Client: Which surface of the target, a PqqD family protein from a Myxococcales bacterium, does this minibinder cover?

Target: MSQINLPQRSQMASFERFDGEMIVVKSDEAVMRVLNPVGAFIFERLDGRMNLNDLVQAITETFAVSPEVATADLERFIEDLSRRGLLAADRV

Starting binder: DAFFDFFLTVTSEELEEFARDDDSKDEEEEEEKEYLLRQLDKLERLLKKIDEREKNEDGANSENLKEIKYKVKLQIRYVADALSSSIKKENQ

Predicted structure:
């Protein structure tokens, strides 16, 4: 349950970090996204190396937030990224 | 709420949500113009950061930076067009 595998970033997404913020674009879309420092931190780590608990712990250690808030917001963020096509289709 | 603003985006979705949430039209038109001007300023500053990165890196991540720069310029054009449309309506 708490060891949910996180999806990886889409290969169609290009991203670059600028002083803590991150710009994310997809080659097939005109729209760009700007991630704040927390979003950038998370997005960089969606490379298949971390499960949910690992990333939540990294968030709480890096930013002064509770695990409960970090978990809820991470799950919402993952869902939002998926809806926008920024995550690879993860078929286990 | 603030930890949770993973997307700092300028999208038509944000403009649609803004219009849907409030019925105060006269004041909202002034706030919409100020919002667009702030987004334009933020995008222009971002473009400057991209230019600085290109000078410092000089080609290593040039393909990603070129795509991101192009998309930022498109978004600037979109916001500028939205501002121009608002001004033309006022001047009639």
């Amino acid at each position: 349950m708490s060891q949910i595998n996180l999806p990886q970033r889409s290969q169609m997404a290009s991203f670059e970090r600028f002083d803590g913020e991150m710009i994310v674009v997809k080659s097939d879309e005109a729209v760009m996204r700007v991630l704040n420092p927390v979003g950038a931190f998370i997005f960089e780590r969606l490379d298949g190396r971390m499960n949910l608990n690992d990333l939540v712990q990294a968030i709480t250690e890096t930013f002064a937030v509770s695990p409960e808030v970090a978990t809820a917001d991470l799950e919402r963020f993952i869902e939002d990224l998926s809806r926008r096509g920024l995550l690879a289709a993860d078929r286990v | 709420d603030a930890f949770f603003d993973f997307f700092l985006t300028v999208t038509s979705e944000e403009l649609e949500e803004f219009a849907r949430d409030d019925d105060s039209k006269d004041e909202e038109e002034e706030e919409e113009k100020e919002y667009l001007l702030r987004q334009l300023d933020k995008l222009e500053r971002l473009l400057k950061k991209i230019d600085e990165r290109e000078k410092n890196e000089d080609g290593a991540n040039s393909e990603n930076l070129k795509e991101i720069k192009y998309k930022v310029k498109l978004q600037i054009r979109y916001v500028a067009d939205a501002l121009s449309s608002s001004i033309k309506k006022e001047n009639q």

Consultant: The binder's second and third helices cover the target's strands around Phe18, Ile23 and Val25. Its N-terminal loop runs past target Val34 into a largely hydrophobic patch among the helices, around Val38 and Phe77. All structures and binding effects here are computed predictions, not experimental measurements.

Client: What does Asn64→Ser do in the binder's third helix?

Consultant: It comes out ahead in the prediction and becomes the baseline, the design that later mutations build on. Asn64 rests against target Glu16, whereas serine hydrogen-bonds to it and touches target Ser14. Binder Ser62 also gains a hydrogen bond to that glutamate, so a small hydroxyl seems to suit this polar spot.

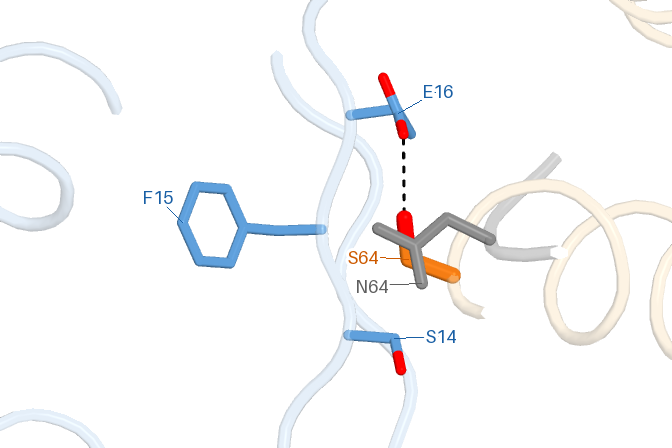
Asn64→Ser near target Ser14, Phe15 and Glu16, with the old side chain gray, the new one orange and target residues blue. These views use one predicted model apiece and draw its polar contacts as dashes; the text follows the consensus of the predictions, so the two can differ.

Client: And Phe6→Asn, Leu8→Gly, Lys33→Glu and Lys71→Met?

Consultant: That candidate comes out about level, so the baseline stays. The pose shifts, binder position 6 leaves the helical patch, and position 8 loses its backbone hydrogen bond with target Val34. Met71 trades lysine's hydrogen bonds for wider packing that reaches target Ala30 and Met32; position 33 has no steady contact either way. The contacts don't establish why these losses cost so little.

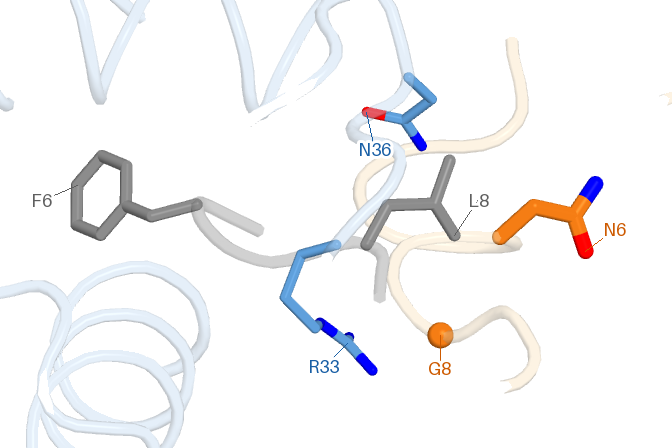
Phe6→Asn and Leu8→Gly near target Arg33 and Asn36, with the old binder laid onto the new pose.

Client: How about Phe4→Lys, Phe7→Val, Lys49→Phe and Val72→Trp?

Consultant: The prediction puts it far behind, and it is dropped. In the baseline, binder Phe7 lies against target Phe77 and Leu81, Lys49 forms a salt bridge with target Asp19, Val72 meets target Met32, and Phe4 grazes target Asp73. The candidate cannot be placed reliably, so there are no new contacts to interpret.

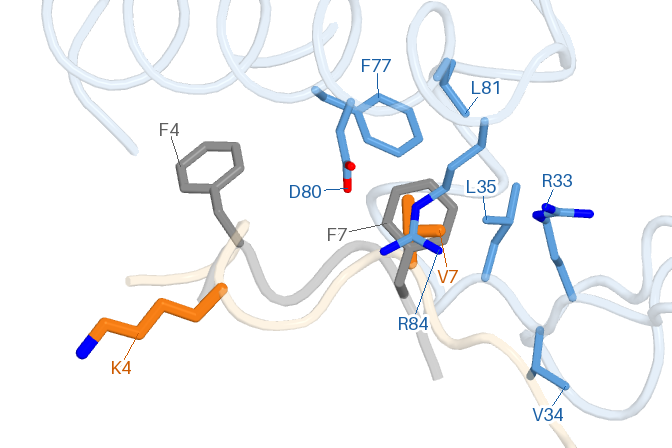
Phe7→Val and Phe4→Lys, with target residues including Leu35, Phe77, Leu81 and Arg84.

Client: What about Phe7→Gly, Leu8→Gly, Lys42→Phe and Gln75→Leu?

Consultant: This comes out ahead, and all four are kept. The loop glycines give up packing on the target's helices and the bond to its Val34. However, two helical positions with no steady contact now join in: Phe42 covers target Met32 and Val34, and Leu75 also reaches Met32. Burying those hydrophobic side chains plausibly outweighs the losses, though no mutation is isolated.

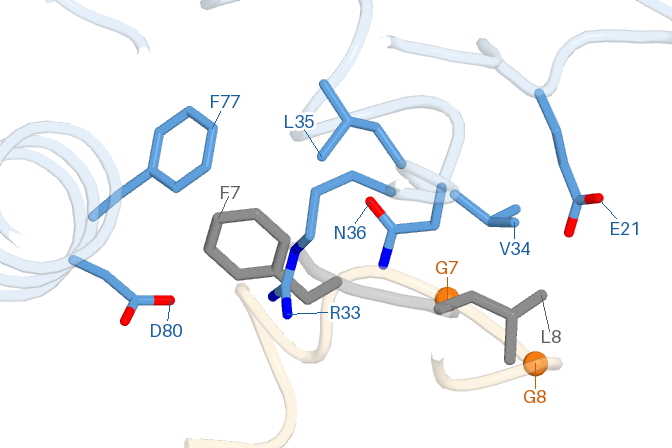
Phe7→Gly and Leu8→Gly, with target residues including Val34, Leu35, Asn36 and Phe77.

Client: What happens with Val10→Ile, Thr11→Asp and Ser12→Ala, where the loop enters the first helix?

Consultant: They come out ahead and join the baseline. Binder positions 10 and 12 previously lack steady contacts; now their backbones hydrogen-bond to those of target Met32 and Ala30, respectively. Asp11 touches target Val31, as threonine does. The new side chains may favor a shape that pairs with this edge of the target.

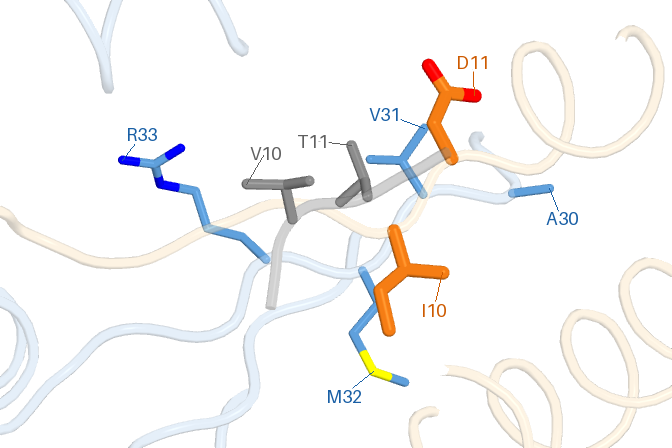
Thr11→Asp and Val10→Ile beside target Ala30, Val31, Met32 and Arg33.

Client: And Leu46→Lys with Lys71→Tyr?

Consultant: The pair falls far behind in the prediction and is discarded. In the second helix, Leu46 touches target Phe18, Ile23 and Met32; lysine keeps only Ile23 and adds a salt bridge to target Glu21. Tyr71 retains packing but loses hydrogen bonds to the backbone of target Lys26 and Glu29. Either a charge on the hydrophobic face or those lost bonds could be responsible.

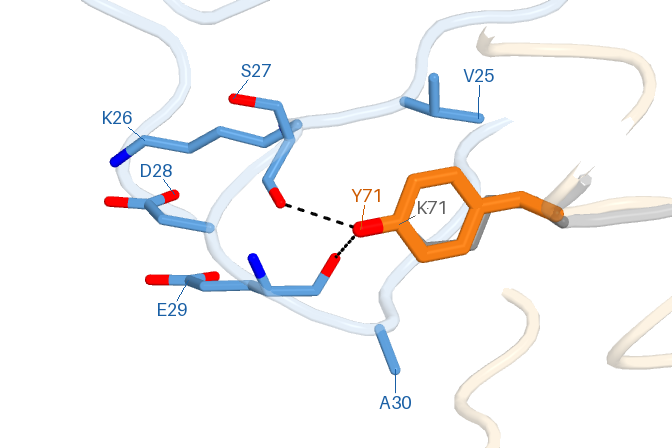
Lys71→Tyr beside the target stretch from Val25 to Ala30.

Client: How do Asp1→Glu, Asp5→Tyr and Ile68→Phe fare?

Consultant: They come out behind, leaving the baseline unchanged. Phe68 keeps isoleucine's partners and adds target Ser14 and Phe18, but the pose shifts. Binder positions 5 and 6 lose their backbone hydrogen bonds to target Asn36, while position 1 stays unengaged. The larger ring may displace the binder, although the tyrosine could also contribute.

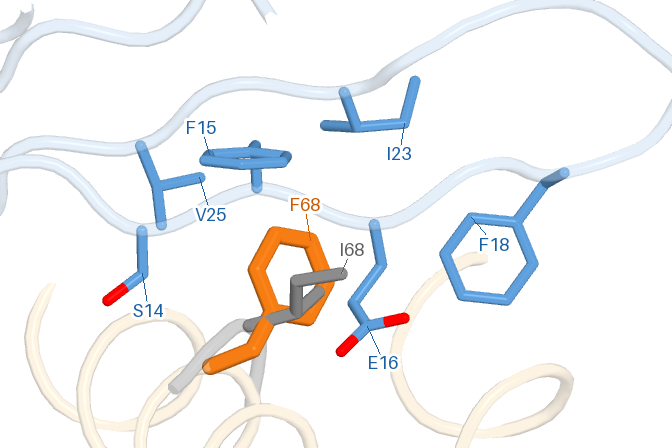
Ile68→Phe near target Ser14, Phe18, Ile23 and Val25, with the old binder laid onto the new pose.

Client: What of Thr9→Val and Ile10→Trp in the loop?

Consultant: This candidate lands behind and is not kept. Trp10 preserves the backbone bond and adds packing against target Met32 and Val34. Valine, lacking a hydroxyl, loses threonine's hydrogen bond to target Arg33, and binder Phe6 slips off target Val38 and Asp73. The extra packing apparently fails to compensate.

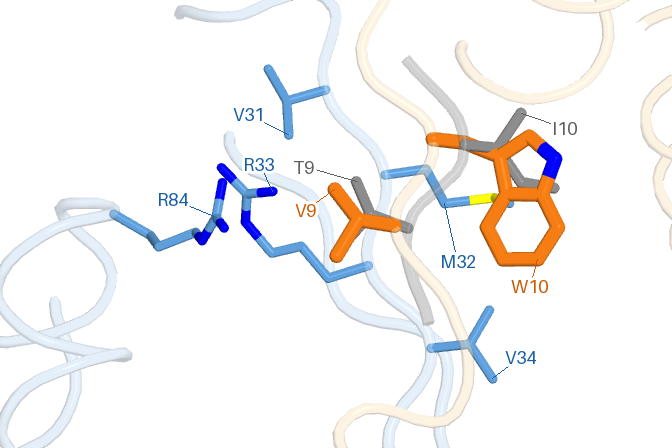
Ile10→Trp and Thr9→Val near target Val31, Met32, Arg33, Val34 and Arg84.

Client: And Ile10→Val with Leu75→Phe?

Consultant: They trail the baseline, which stands. Val10 keeps the backbone bond to target Met32, and Phe75 extends leucine's reach from Met32 to target Ala30 and Val31. Meanwhile binder Asp11 loses that valine, and Phe6 loses target Val38 and Asp73. The ring may crowd the loop, or the smaller residue 10 may support it less well.

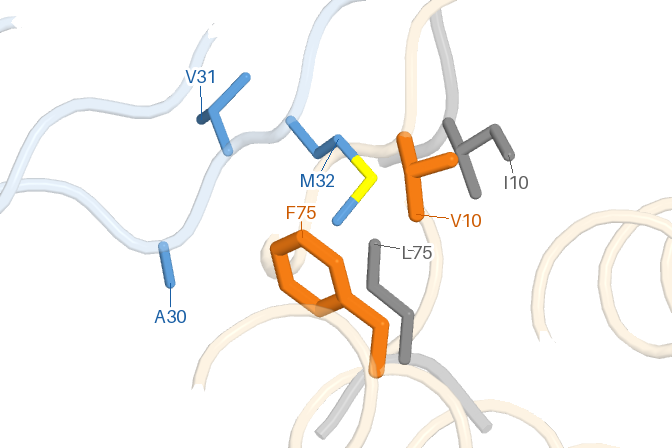
Leu75→Phe and Ile10→Val beside target Ala30, Val31 and Met32.

Client: What do Ile10→Val, Phe42→Arg and Arg53→Met give?

Consultant: A candidate far behind in the prediction, so none is kept. Val10 retains its backbone bond, but Arg42 loses phenylalanine's contact with target Val34. Met53 still touches target Phe18, without arginine's salt bridge to target Glu16 or hydrogen bond to the Arg17 backbone. Both second-helix losses are plausible causes.

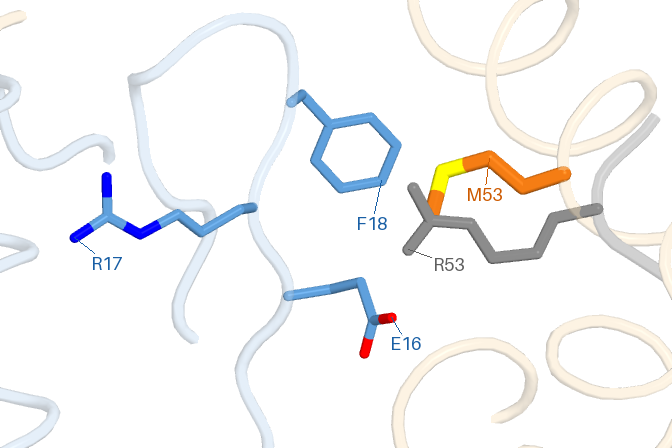
Arg53→Met beside target Glu16, Arg17 and Phe18.

Client: How about Ile10→Val, Asp11→Gln, Leu65→Met and Glu67→Lys?

Consultant: These come out behind and are set aside. In the third helix, Met65 lies more fully against target Glu16 and Phe18, and position 67 still meets target Ser14. But the pose shifts, position 11 leaves target Val31, and backbone pairing with target Ala30, Met32, Val34 and Asn36 disappears. That unzipping probably explains the setback.

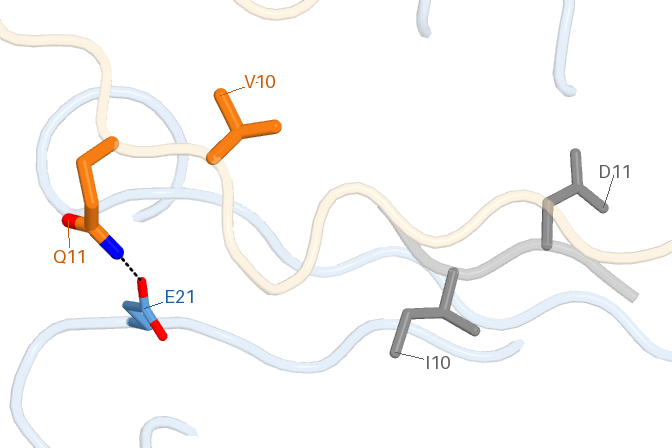
Ile10→Val and Asp11→Gln with target Glu21, the old binder laid onto the new pose.

Client: What does Glu13→Asp do?

Consultant: It comes out about even, and the baseline keeps glutamate. Neither residue makes steady target contact from this first-helix position, and the charge is unchanged. Binder Phe6 loses touch with target Gly39 at no evident cost.

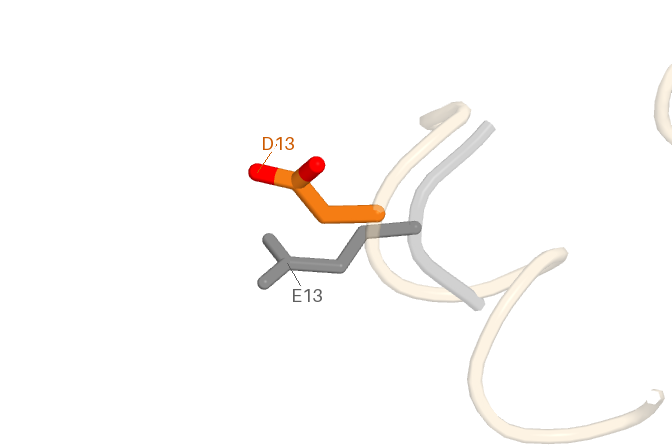
Glu13→Asp, with no target residue near enough to draw.

Client: And Phe3→Tyr, Phe4→Val, Gly8→Gln and Thr9→Gln?

Consultant: The prediction is roughly a tie, so nothing carries forward. Tyr3 adds a backbone hydrogen bond to target Asn36, and position 4 moves from around target Phe63 toward Ile42 and Phe77. Gln8 adds packing against target Val34, while Gln9 bonds to target Arg84 as well as Arg33. Binder Asp5 and Phe6 lose their bonds to Asn36, so the loop seems to exchange comparable contacts.

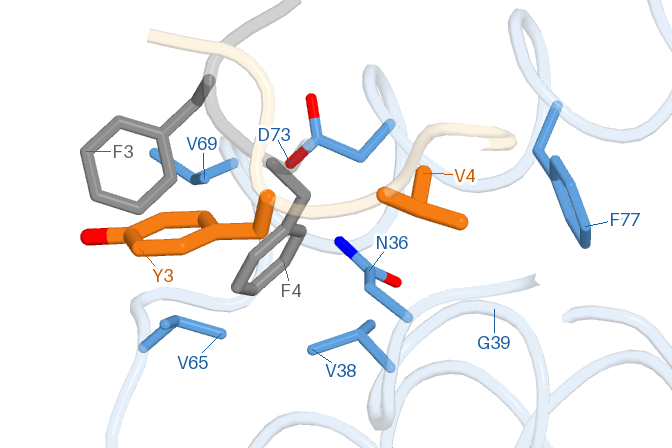
Phe4→Val and Phe3→Tyr, with target residues including Asn36, Val38, Asp73 and Phe77.

Client: What about Leu46→Met, Ser62→Thr and Val72→Ala?

Consultant: They finish about level, and the baseline holds. Met46 keeps target Ile23 but loses Phe18 and Met32, Thr62 drops the hydrogen bond to target Glu16, and Ala72 only brushes Met32. Binder Phe6 moves toward target Leu35 and Arg84, perhaps offsetting this. Unlike lysine, methionine keeps position 46 hydrophobic, which may explain why it is tolerated.

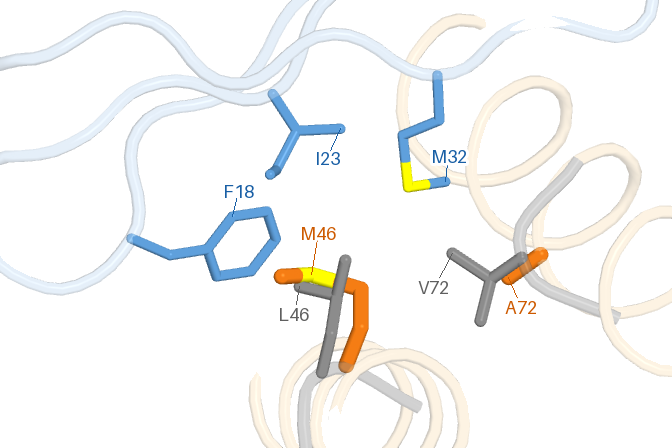
Leu46→Met and Val72→Ala near target Phe18, Ile23 and Met32.

Client: How do Ala2→Lys and Asp5→Lys fare?

Consultant: The pair comes out ahead in the prediction and enters the baseline. Where alanine only grazes the target, Lys2 forms a salt bridge with its Asp73 and a backbone hydrogen bond to its Asn36. Position 5 exchanges its bond to Asn36 for backbone pairing with target Val34 and a salt bridge to target Glu21. Binder Phe3 replaces Phe6 in pairing with Asn36. Complementary charges appear to settle the loop in a new register.

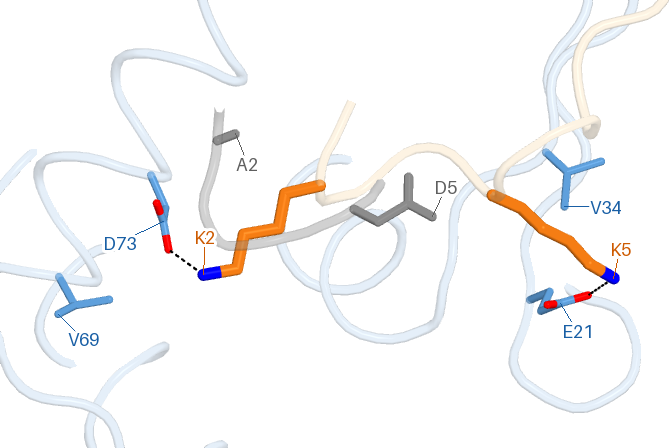
Asp5→Lys and Ala2→Lys near target Glu21, Val34, Val69 and Asp73, with the old binder laid onto the new pose.

Client: And the binder's Phe18→Met and Glu90→Leu?

Consultant: They come out ahead and are kept. These positions, in the first and third helices, have no steady target contact before or after, so the contacts don't explain the gain.

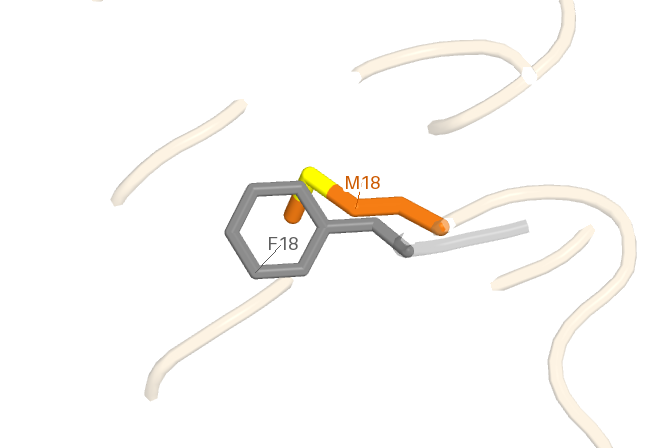
Binder Phe18→Met, with no target residue near enough to draw.

Client: Which design is best overall?

Consultant: That latest candidate, which comes out far ahead of the start and has a confidently predicted interface.

Its sequence: DKFFKFGGTIDAEELEEMARDDDSKDEEEEEEKEYLLRQLDFLERLLKKIDEREKNEDGANSESLKEIKYKVKLLIRYVADALSSSIKKLNQ

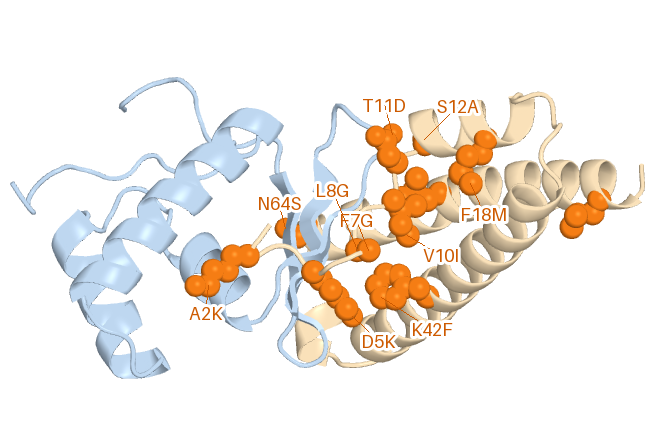
The whole final complex, with the target pale blue, the binder pale orange and side chains that differ from the start as orange spheres.

Client: So what does this target want from a binder?

Consultant: The predictions favor hydrophobic cover for its strands: binder Leu46, Ile50 and Ile68 over target Phe18, Ile23 and Val25, and binder Phe42 and Leu75 around target Met32. At the rim they favor polar partners, with binder Arg53 and a small Ser64 at target Glu16, Lys49 at target Asp19, and Lys71 bonding to the backbone of the target loop around Ser27.

The favored N-terminal stretch pairs its backbone, at positions 3, 5, 10 and 12, with target Asn36, Val34, Met32 and Ala30. It sets the aromatic Phe3 and Phe4 against the helical patch, and offers lysines at 2 and 5 to target Asp73 and Glu21.

The predictions argue against charges at binder 42 or 46, removing the polar bonds at 53 or 71, bulky rings at 10, 68 or 75, and undoing the backbone pairing. These cautions come from combined mutations, and a candidate with Met71 stays level, so they are tentative for any single position.